Tuning an antibody to a coil-containing protein from Autolykiviridae

The surface this antibody covers combines a helical stretch, several beta strands and the loops between them, with hydrophobic side chains scattered among charged ones. It belongs to a coil-containing protein from Autolykiviridae. All structures and binding effects here are computed predictions rather than measurements.

The target: MNKFELVSVEEVLAKMPKSIHQHVELVKEQMRENIQHGYKFNDLYVLFEPWDKTLMVQCVEGKGLNSEFVEALYKAAINNGFEYIQFVTPHKGLHRMVKELKPERVEYRYICKLSEVNL

The starting antibody Fv: VH: QVQLVQSGGGVVQPRRSLRLSCAASGFTFSLYGMHWVRQAPGKGLEWVAVIRTDGSEKYYADSVKGRFTVSRDNSKNTLYLQMNSLRAEDTSVYYCARLRGYLSFGKLYPSNFDTWGQGTLVTVSS VL: QPVLTQPPSASGSPGQRVTISCSGSSSFSDDFDVNWYQQLPGTAPKLLIYSNIIRRSGVPDRFSGSKSGTSASLAISGLQSEDEAVYYCAAFDDSNNAIGVFGGGTKLTVL

The two are predicted to dock like this:
């Protein structure tokens, strides 16, 4: 089941202030141009940018970052035809939660080839 | 279709000036950082300059700093490179390139140059 | 000053496998991303591989990228005459990631 709910630009700005920081106008325009998309997963907010065959997880903010989110992300990416998930994070919590995706870690940058993941 | 079409090259004498243009189409130009990369005859690629989406930040290679100015007009979807005080070593094919980048936790990160213009030859000759 | 070092040339016969190396200078961290560009004679560079390993859509699967620490590699299997080109690795400067860095390029000759 896809538990990701699309959210408005206004809700992203209200709920993800730390992730957006000084880039408010850029995020607003990218969302309006359908370059990136805001979603809600329980109390967690996420920005996604699809590009080429990669789903970029740009930002995650809120409560409930757990294995349920990681499994839902993996399934959503595969169901939408992506071959890779990529993200960069300074947060150890997200780092630990994505271990099941078998990332090729390059410091805080993670690239996951979905065909090599068995969940 | 994402496209970068360049113009403005030619043969010019040393110490003179030239302006290159790079016209963008098929994407929202104002959302992308833009770069200039050059290649001297028979040589490799050399990064030259970058301008951010709104024109607020610009950076230059040491070899051109003080002589070249990058600019953009987002209303015309056009990137420019003003080259002053030209030298023989500036002879190159000049490429414009679109930067693909991403936002992560309040920071912008570069990724790659996903689209390139066709190149414009500048020859600086006495 | 960050530097990416490539061999100036490489060669192989049709059907063979060729590997092109790219070494980052000590100013690069172990986690920098490498991209690979192909430049066919008389044309602009084209993005082949991004994020160390990801093949751009439309690039044949005989091209592959890998990276270990500050060393990256482009492999071409099943070599074909149209693969004759110059290959550049590229990255962004760790100290100012607005600044691009290109390797010197490797001219691949198909024998």
């Amino acid at each position: 089941m896809n538990k990701f709910e699309l959210v408005s630009v206004e809700e992203v700005l209200a709920k993800m202030p730390k992730s957006i920081h000084q880039h408010v106008e850029l995020v607003k325009e990218q969302m309006r141009e359908n370059i990136q998309h805001g979603y809600k997963f329980n109390d967690l907010y996420v920005l996604f940018e699809p590009w080429d065959k990669t789903l970029m997880v740009q930002c995650v903010e809120g409560k409930g970052l757990n294995s349920e989110f990681v499994e839902a992300l993996y399934k959503a990416a595969i169901n939408n035809g992506f071959e890779y998930i990529q993200f960069v994070t300074p947060h150890k919590g997200l780092h630990r939660m994505v271990k099941e995706l078998k990332p090729e870690r390059v410091e805080y940058r993670y690239i996951c080839k979905l065909s090599e993941v068995n969940l | 279709q994402v496209q970068l079409v360049q113009s403005g090259g030619g043969v010019v004498q040393p110490r003179r000036s030239l302006r290159l243009s790079c016209a963008a189409s098929g994407f929202t130009f104002s959302l992308y950082g833009m770069h200039w990369v050059r290649q001297a005859p028979g040589k490799g690629l050399e990064w030259v300059a970058v301008i951010r989406t709104d024109g607020s930040e610009k950076y230059y290679a040491d070899s051109v700093k003080g002589r070249f100015t990058v600019s953009r007009d987002n209303s015309k979807n056009t990137l420019y490179l003003q080259m002053n005080s030209l030298r023989a070593e500036d002879t190159s094919v000049y490429y414009c390139a679109r930067l693909r980048g991403y936002l992560s936790f309040g920071k912008l990160y570069p990724s790659n140059f996903d689209t390139w213009g066709q190149g414009t030859l500048v020859t600086v000759s006495s | 000053q960050p530097v990416l070092t490539q061999p100036p040339s490489a060669s192989g016969s049709p059907g063979q496998r060729v590997t092109i190396s790219c070494s980052g200078s000590s100013s690069f961290s172990d986690d920098f991303d490498v991209n690979w560009y192909q430049q066919l004679p008389g044309t602009a560079p084209k993005l082949l591989i991004y994020s160390n390993i990801i093949r751009r859509s439309g690039v044949p699967d005989r091209f592959s990228g890998s990276k270990s620490g500050t060393s990256a590699s482009l492999a071409i299997s099943g070599l074909q005459s149209e693969d004759e080109a110059v290959y550049y690795c590229a990255a962004f400067d760790d100290s100012n990631n607005a600044i691009g860095v290109f390797g010197g390029g490797t001219k691949l000759t198909v024998l």

Numbering runs sequentially along each chain. Antibody residues are marked heavy or light, and unmarked residues belong to the target. At the start, heavy CDR3 reaches from His23 across to Val88, heavy CDR1 lies against the helix around Glu33, and light CDR2 sits by Trp51 and Asp52. Each round makes its replacements in the best design so far and is judged against that design.

Round 1. Do heavy p.Tyr102Trp and light p.Phe32Ile improve predicted binding?

Result: Yes, and both carry forward. Heavy Trp102 keeps the tyrosine's contacts with Met56 and Val88 but gives up its hydrogen bond to Arg109. The larger ring may cover this hydrophobic patch better. Light position 32 has no lasting target contact either way, though an indirect contribution is possible.

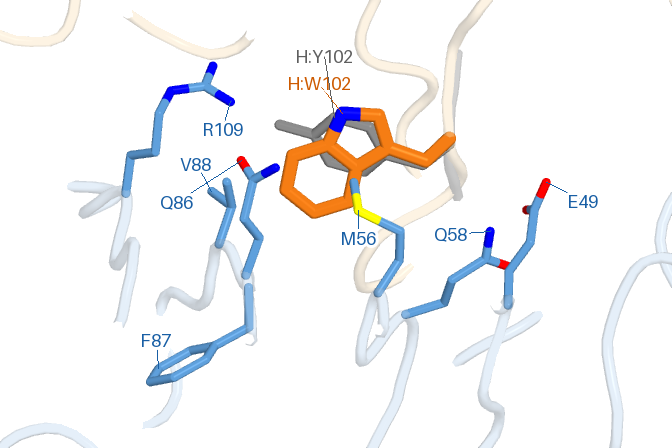
Heavy p.Tyr102Trp near Met56, Val88 and Arg109, with the old side chain gray, the new one orange and target residues blue. Here and below, any dashes link polar atoms that lie close in one sampled model; the text follows the consensus of the predictions, so the two can differ.

Round 2. What is the expected outcome of heavy p.Leu103Tyr with light p.Ser51Ala?

Result: Binding is likely impaired, so both are dropped. Heavy Tyr103 leaves His23 for Val27, Gln36, Gln58 and Cys59, hydrogen bonding with both glutamines. Light Ala51 touches Ile111 but lacks the hydroxyl that bonded to Gln86. Losing that bond may outweigh the new contacts.

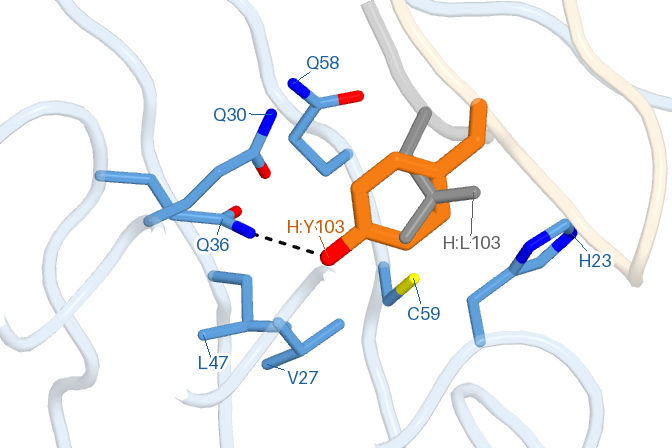
Heavy p.Leu103Tyr among His23, Val27, Gln36 and Gln58.

Round 3. True or false: light p.Tyr50Leu and light p.Ser57Glu change predicted binding very little?

Result: False; it deteriorates sharply, and neither is kept. The variant cannot be placed reliably on the target. In the best design so far, light Tyr50 lies against Trp51 and hydrogen bonds with Asp52, Thr54 and the Lys53 backbone, while light Ser57 also bonds to Asp52. Leucine cannot make those side-chain bonds, and glutamate would plausibly repel Asp52.

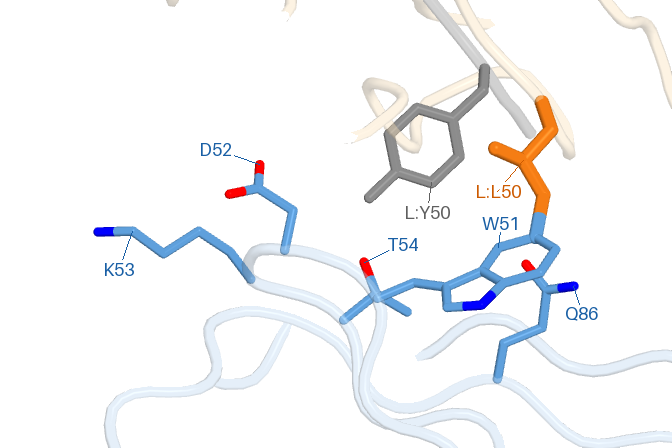
Light p.Tyr50Leu beside Trp51, Asp52 and Thr54.

Round 4. What is the modelled effect of heavy p.Tyr109Glu and light p.Arg56Ser on binding?

Result: Strongly negative, so both are discarded. No dependable binding arrangement emerges. Heavy Tyr109 ordinarily touches Val88 and hydrogen bonds to Glu107, so glutamate could bring like charges together. Serine at light 56 would forfeit the arginine's contact with Trp51 and its salt bridge to Asp52.

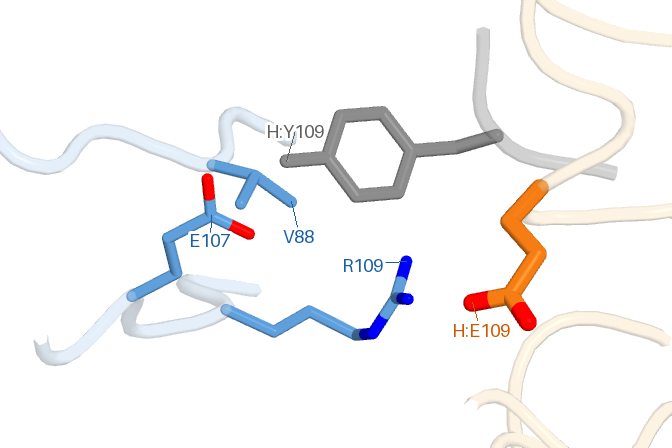
Heavy p.Tyr109Glu near Val88, Glu107 and Arg109, with the variant overlaid on the earlier design's pose.

Round 5. Is the variant with heavy p.Trp102Ile and heavy p.Phe105Ile predicted to bind more tightly?

Result: No; predicted binding is weaker, and both rings stay. Heavy Ile102 retains Met56 but loses Val88. Heavy Ile105 touches only Pro90, whereas phenylalanine also reaches Cys59, Thr89 and His91 and makes a backbone hydrogen bond with Gln58. Isoleucine is hydrophobic too, but it seems too small to cover these surfaces.

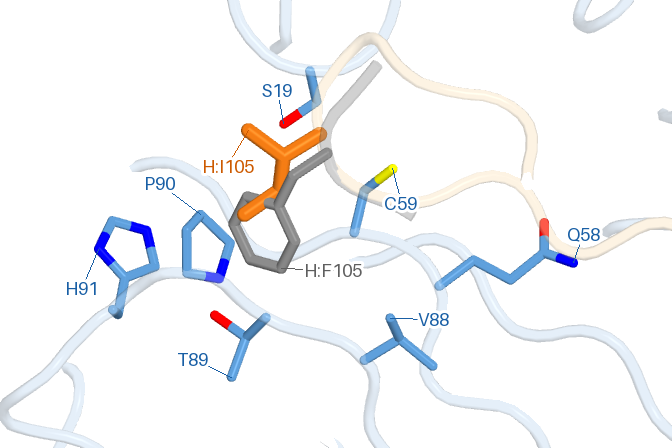
Heavy p.Phe105Ile beside Cys59, Thr89, Pro90 and His91.

Round 6. Do heavy p.Ser104Asp, heavy p.Tyr109Ser and light p.Ile54Thr improve predicted binding?

Result: No, they make it much worse, and none survives. The model finds no convincing placement. Heavy Ser104 normally hydrogen bonds to the backbone of Gln58 and Val88, a setting that may not tolerate a charge. The other replacements remove the heavy Tyr109 ring from Val88 and put a more polar group where light Ile54 meets Tyr84.

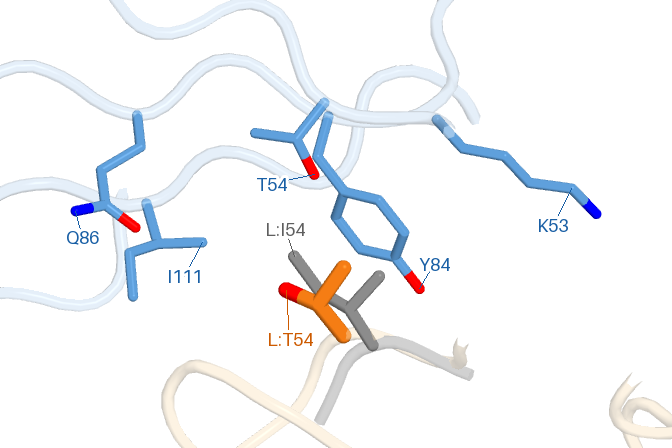
Light p.Ile54Thr near Tyr84, Gln86 and Ile111.

Round 7. What outcome is expected from heavy p.Leu31Met, heavy p.Ser104Thr and light p.Ile53Leu?

Result: Binding is likely impaired, and all are dropped. Heavy Met31 trades Glu33 for Gln30. Heavy Thr104 keeps the bond to Gln58 but now only touches Val88, and light Leu53 loses Ile111. Each replacement is conservative, so small mismatches in shape may be adding up.

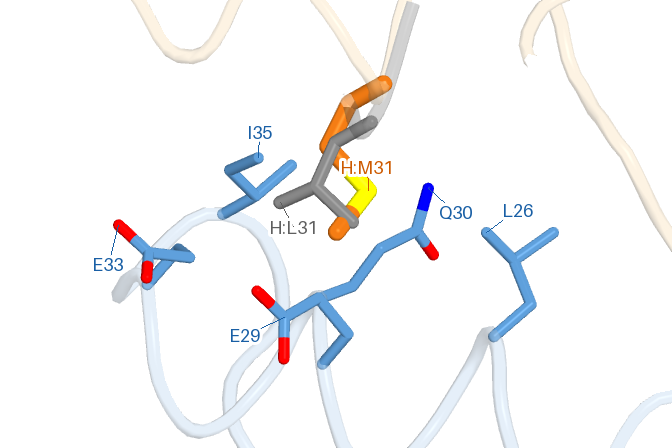
Heavy p.Leu31Met against Glu29, Gln30, Glu33 and Ile35.

Round 8. True or false: heavy p.Leu108Arg and light p.Asp31Leu change predicted binding very little?

Result: True, and the best design so far stands. Heavy Arg108 only grazes His23, where leucine rests against both His23 and Leu26. Light Leu31 exchanges a salt bridge with Arg109 for contact with Glu107. Either these positions are forgiving or their effects cancel.

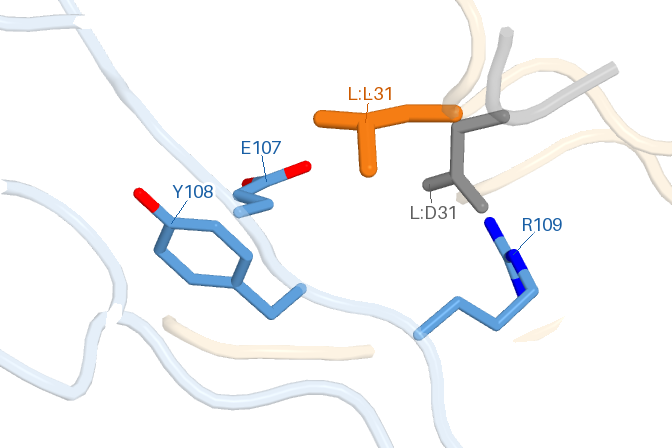
Light p.Asp31Leu near Glu107 and Arg109.

Round 9. What is the predicted effect of light p.Asp31Phe and light p.Tyr50Asp on binding?

Result: Negative. Neither is kept. Light Phe31 gives up the Arg109 salt bridge and settles against Val106 and Glu107. Light Asp50 just brushes Trp51 and Gln86, with none of the tyrosine's hydrogen bonds. Since round 8 tolerates losing that salt bridge, the missing tyrosine is the likelier cause.

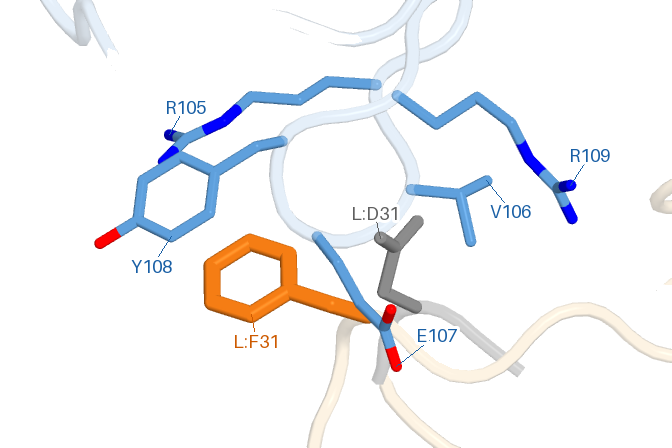
Light p.Asp31Phe near Val106, Glu107 and Arg109.

Round 10. Are heavy p.Thr53Tyr, heavy p.Gly101Thr and heavy p.Phe105Tyr predicted to tighten binding?

Result: Yes, and all carry forward. Heavy Tyr53 reaches Leu26, where threonine has no stable contact. Heavy Tyr105 keeps Cys59 and Pro90 and gains a hydrogen bond to the Val60 backbone, while letting go of Gln58, Thr89 and His91. Heavy Thr101, like glycine, only skims Glu49. Either tyrosine could explain the gain, but neither is tested alone.

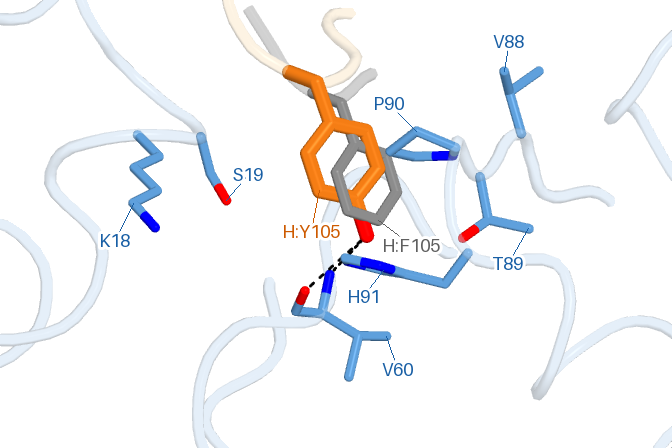
Heavy p.Phe105Tyr near Val60, Pro90 and His91.

Round 11. Do heavy p.Asn112Gly and light p.Ser51Ala improve predicted binding?

Result: No, they make it far worse, and both are rejected. Heavy position 112 loses only a faint contact with Trp51. Light Ala51 again loses the bond to Gln86, and heavy Trp102 slips away from Arg109. These contacts hardly explain so large a drop, though glycine might also loosen heavy CDR3.

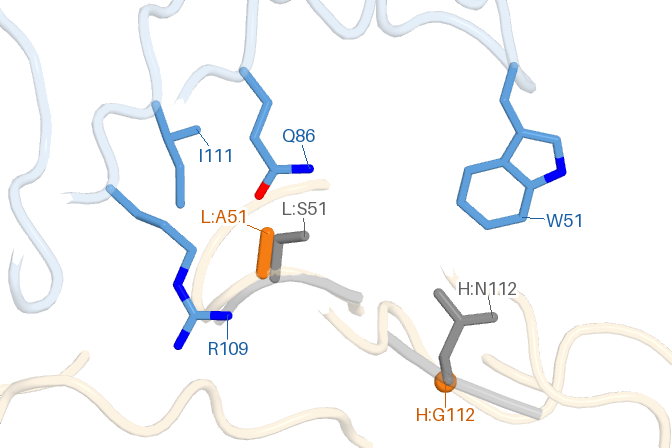
Light p.Ser51Ala and heavy p.Asn112Gly near Trp51, Gln86 and Ile111.

Round 12. What is the expected outcome of heavy p.Thr28Pro with light p.Asp33Glu?

Result: Binding is likely improved, and both are adopted. Light Glu33 keeps the salt bridge to Arg109, and its longer side chain now also lies against that arginine. Heavy Pro28 still touches Glu33 on the target but loses threonine's hydrogen bond, while heavy Tyr32 gains contact with Ile35. The benefit may come from the glutamate's reach, a stiffer heavy CDR1, or both.

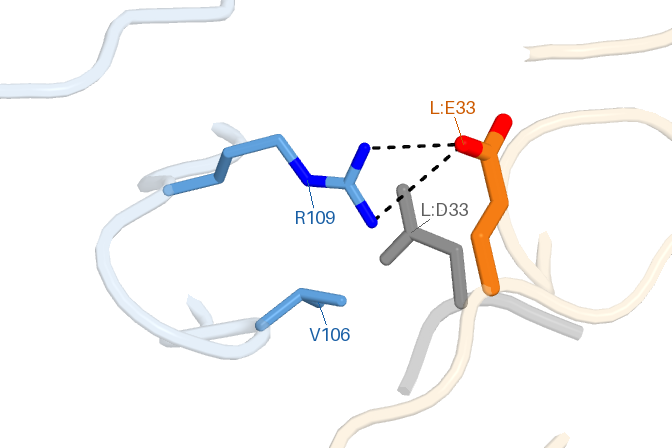
Light p.Asp33Glu beside Val106 and Arg109.

Round 13. True or false: light p.Tyr50Phe, light p.Ser51Arg and light p.Ser57Arg change predicted binding very little?

Result: False; it deteriorates greatly, and none is kept. Light Phe50 still meets Trp51 but loses all the tyrosine's hydrogen bonds. Light Arg51 keeps a bond to Gln86 and reaches Met56, while light Arg57 abandons Asp52 for Trp51. The antibody shifts, pulling heavy CDR1 off the target's Glu33. Lost bonds around Asp52 and the added bulk could both contribute.

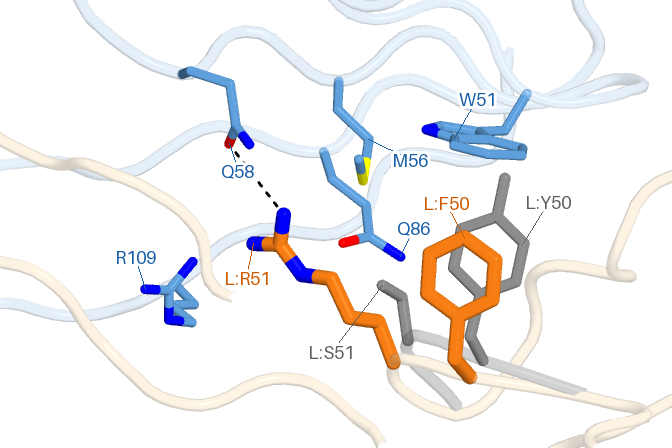
Light p.Tyr50Phe and p.Ser51Arg near Trp51, Met56 and Gln86, with the old binder overlaid on the new pose.

Round 14. What is the modelled effect of heavy p.Gly33His and heavy p.Leu103Phe on binding?

Result: Neutral. The best design so far stays. Heavy His33, like glycine, makes no lasting target contact. Heavy Phe103 keeps leucine's contacts and adds Ser19, Val27 and Cys59, but heavy Leu108 loses His23. The site seems to have room for a ring without clearly rewarding one.

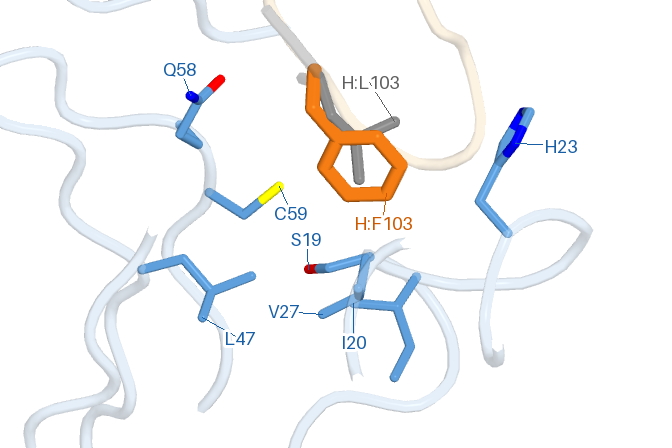
Heavy p.Leu103Phe among Ile20, His23, Val27 and Cys59.

Round 15. Is the variant with heavy p.Leu31Gly, light p.Asp31Lys and light p.Ile54Met predicted to bind more tightly?

Result: No; predicted binding is much weaker, and all are dropped. Heavy Gly31 only grazes Leu26 and Gln30, where leucine covers both along with Glu29 and Glu33. Light Lys31 removes a like-charge pairing with Glu107 but loses Val106. Light Met54 adds Thr54 to its contacts, while light Tyr50 loses its bond to Lys53. Stripping leucine from the helix looks the likeliest cost.

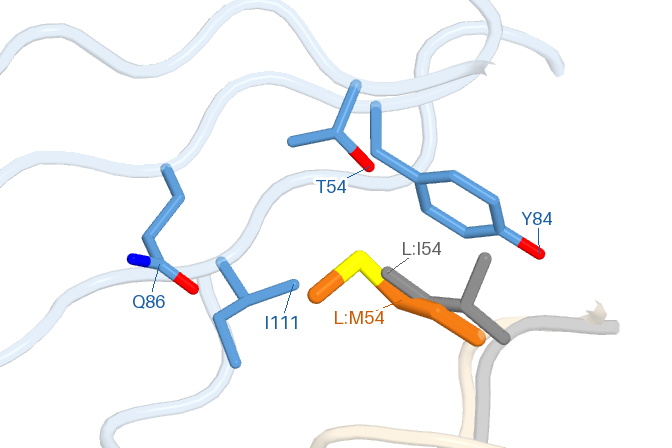
Light p.Ile54Met beside Thr54, Tyr84 and Ile111.

The best design overall comes from round 12. It combines heavy p.Thr28Pro, p.Thr53Tyr, p.Gly101Thr, p.Tyr102Trp and p.Phe105Tyr with light p.Phe32Ile and p.Asp33Glu. It is predicted to bind far better than the start, with moderate confidence in the modelled interface.

Its sequence: VH: QVQLVQSGGGVVQPRRSLRLSCAASGFPFSLYGMHWVRQAPGKGLEWVAVIRYDGSEKYYADSVKGRFTVSRDNSKNTLYLQMNSLRAEDTSVYYCARLRTWLSYGKLYPSNFDTWGQGTLVTVSS VL: QPVLTQPPSASGSPGQRVTISCSGSSSFSDDIEVNWYQQLPGTAPKLLIYSNIIRRSGVPDRFSGSKSGTSASLAISGLQSEDEAVYYCAAFDDSNNAIGVFGGGTKLTVL

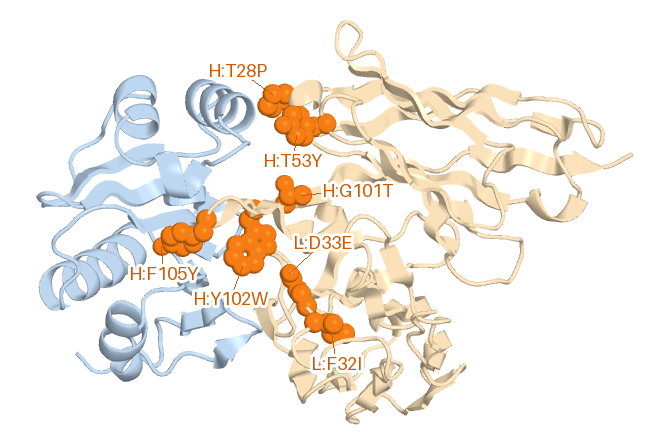
The final complex, with the target pale blue, the binder pale orange and side chains that differ from the start as orange spheres.

So what does this target want? Replacements always come in groups here, so lessons about single positions are inferences. On the heavy chain, the predictions favor large aromatics: tryptophan at 102 over Met56, tyrosine at 105 by Pro90 and the Val60 backbone, and tyrosine at 53 against Leu26. They also favor keeping leucine at heavy 31 on the helix and a small serine at heavy 104 by the Gln58 backbone.

On the light chain, they favor a polar network around Trp51 and Asp52, built from light Tyr50, Arg56 and Ser57, with light Ser51 bonding to Gln86. Isoleucines at light 53 and 54 suit the patch around Ile111, and glutamate at light 33 suits Arg109. Heavy 103, heavy 108 and light 31 appear more flexible.

The predictions argue against replacing light Tyr50, removing the hydroxyl of light Ser51, shrinking the heavy CDR3 aromatics, introducing glycine at heavy 31 or 112, and placing acidic side chains near Asp52 or the Gln58 backbone.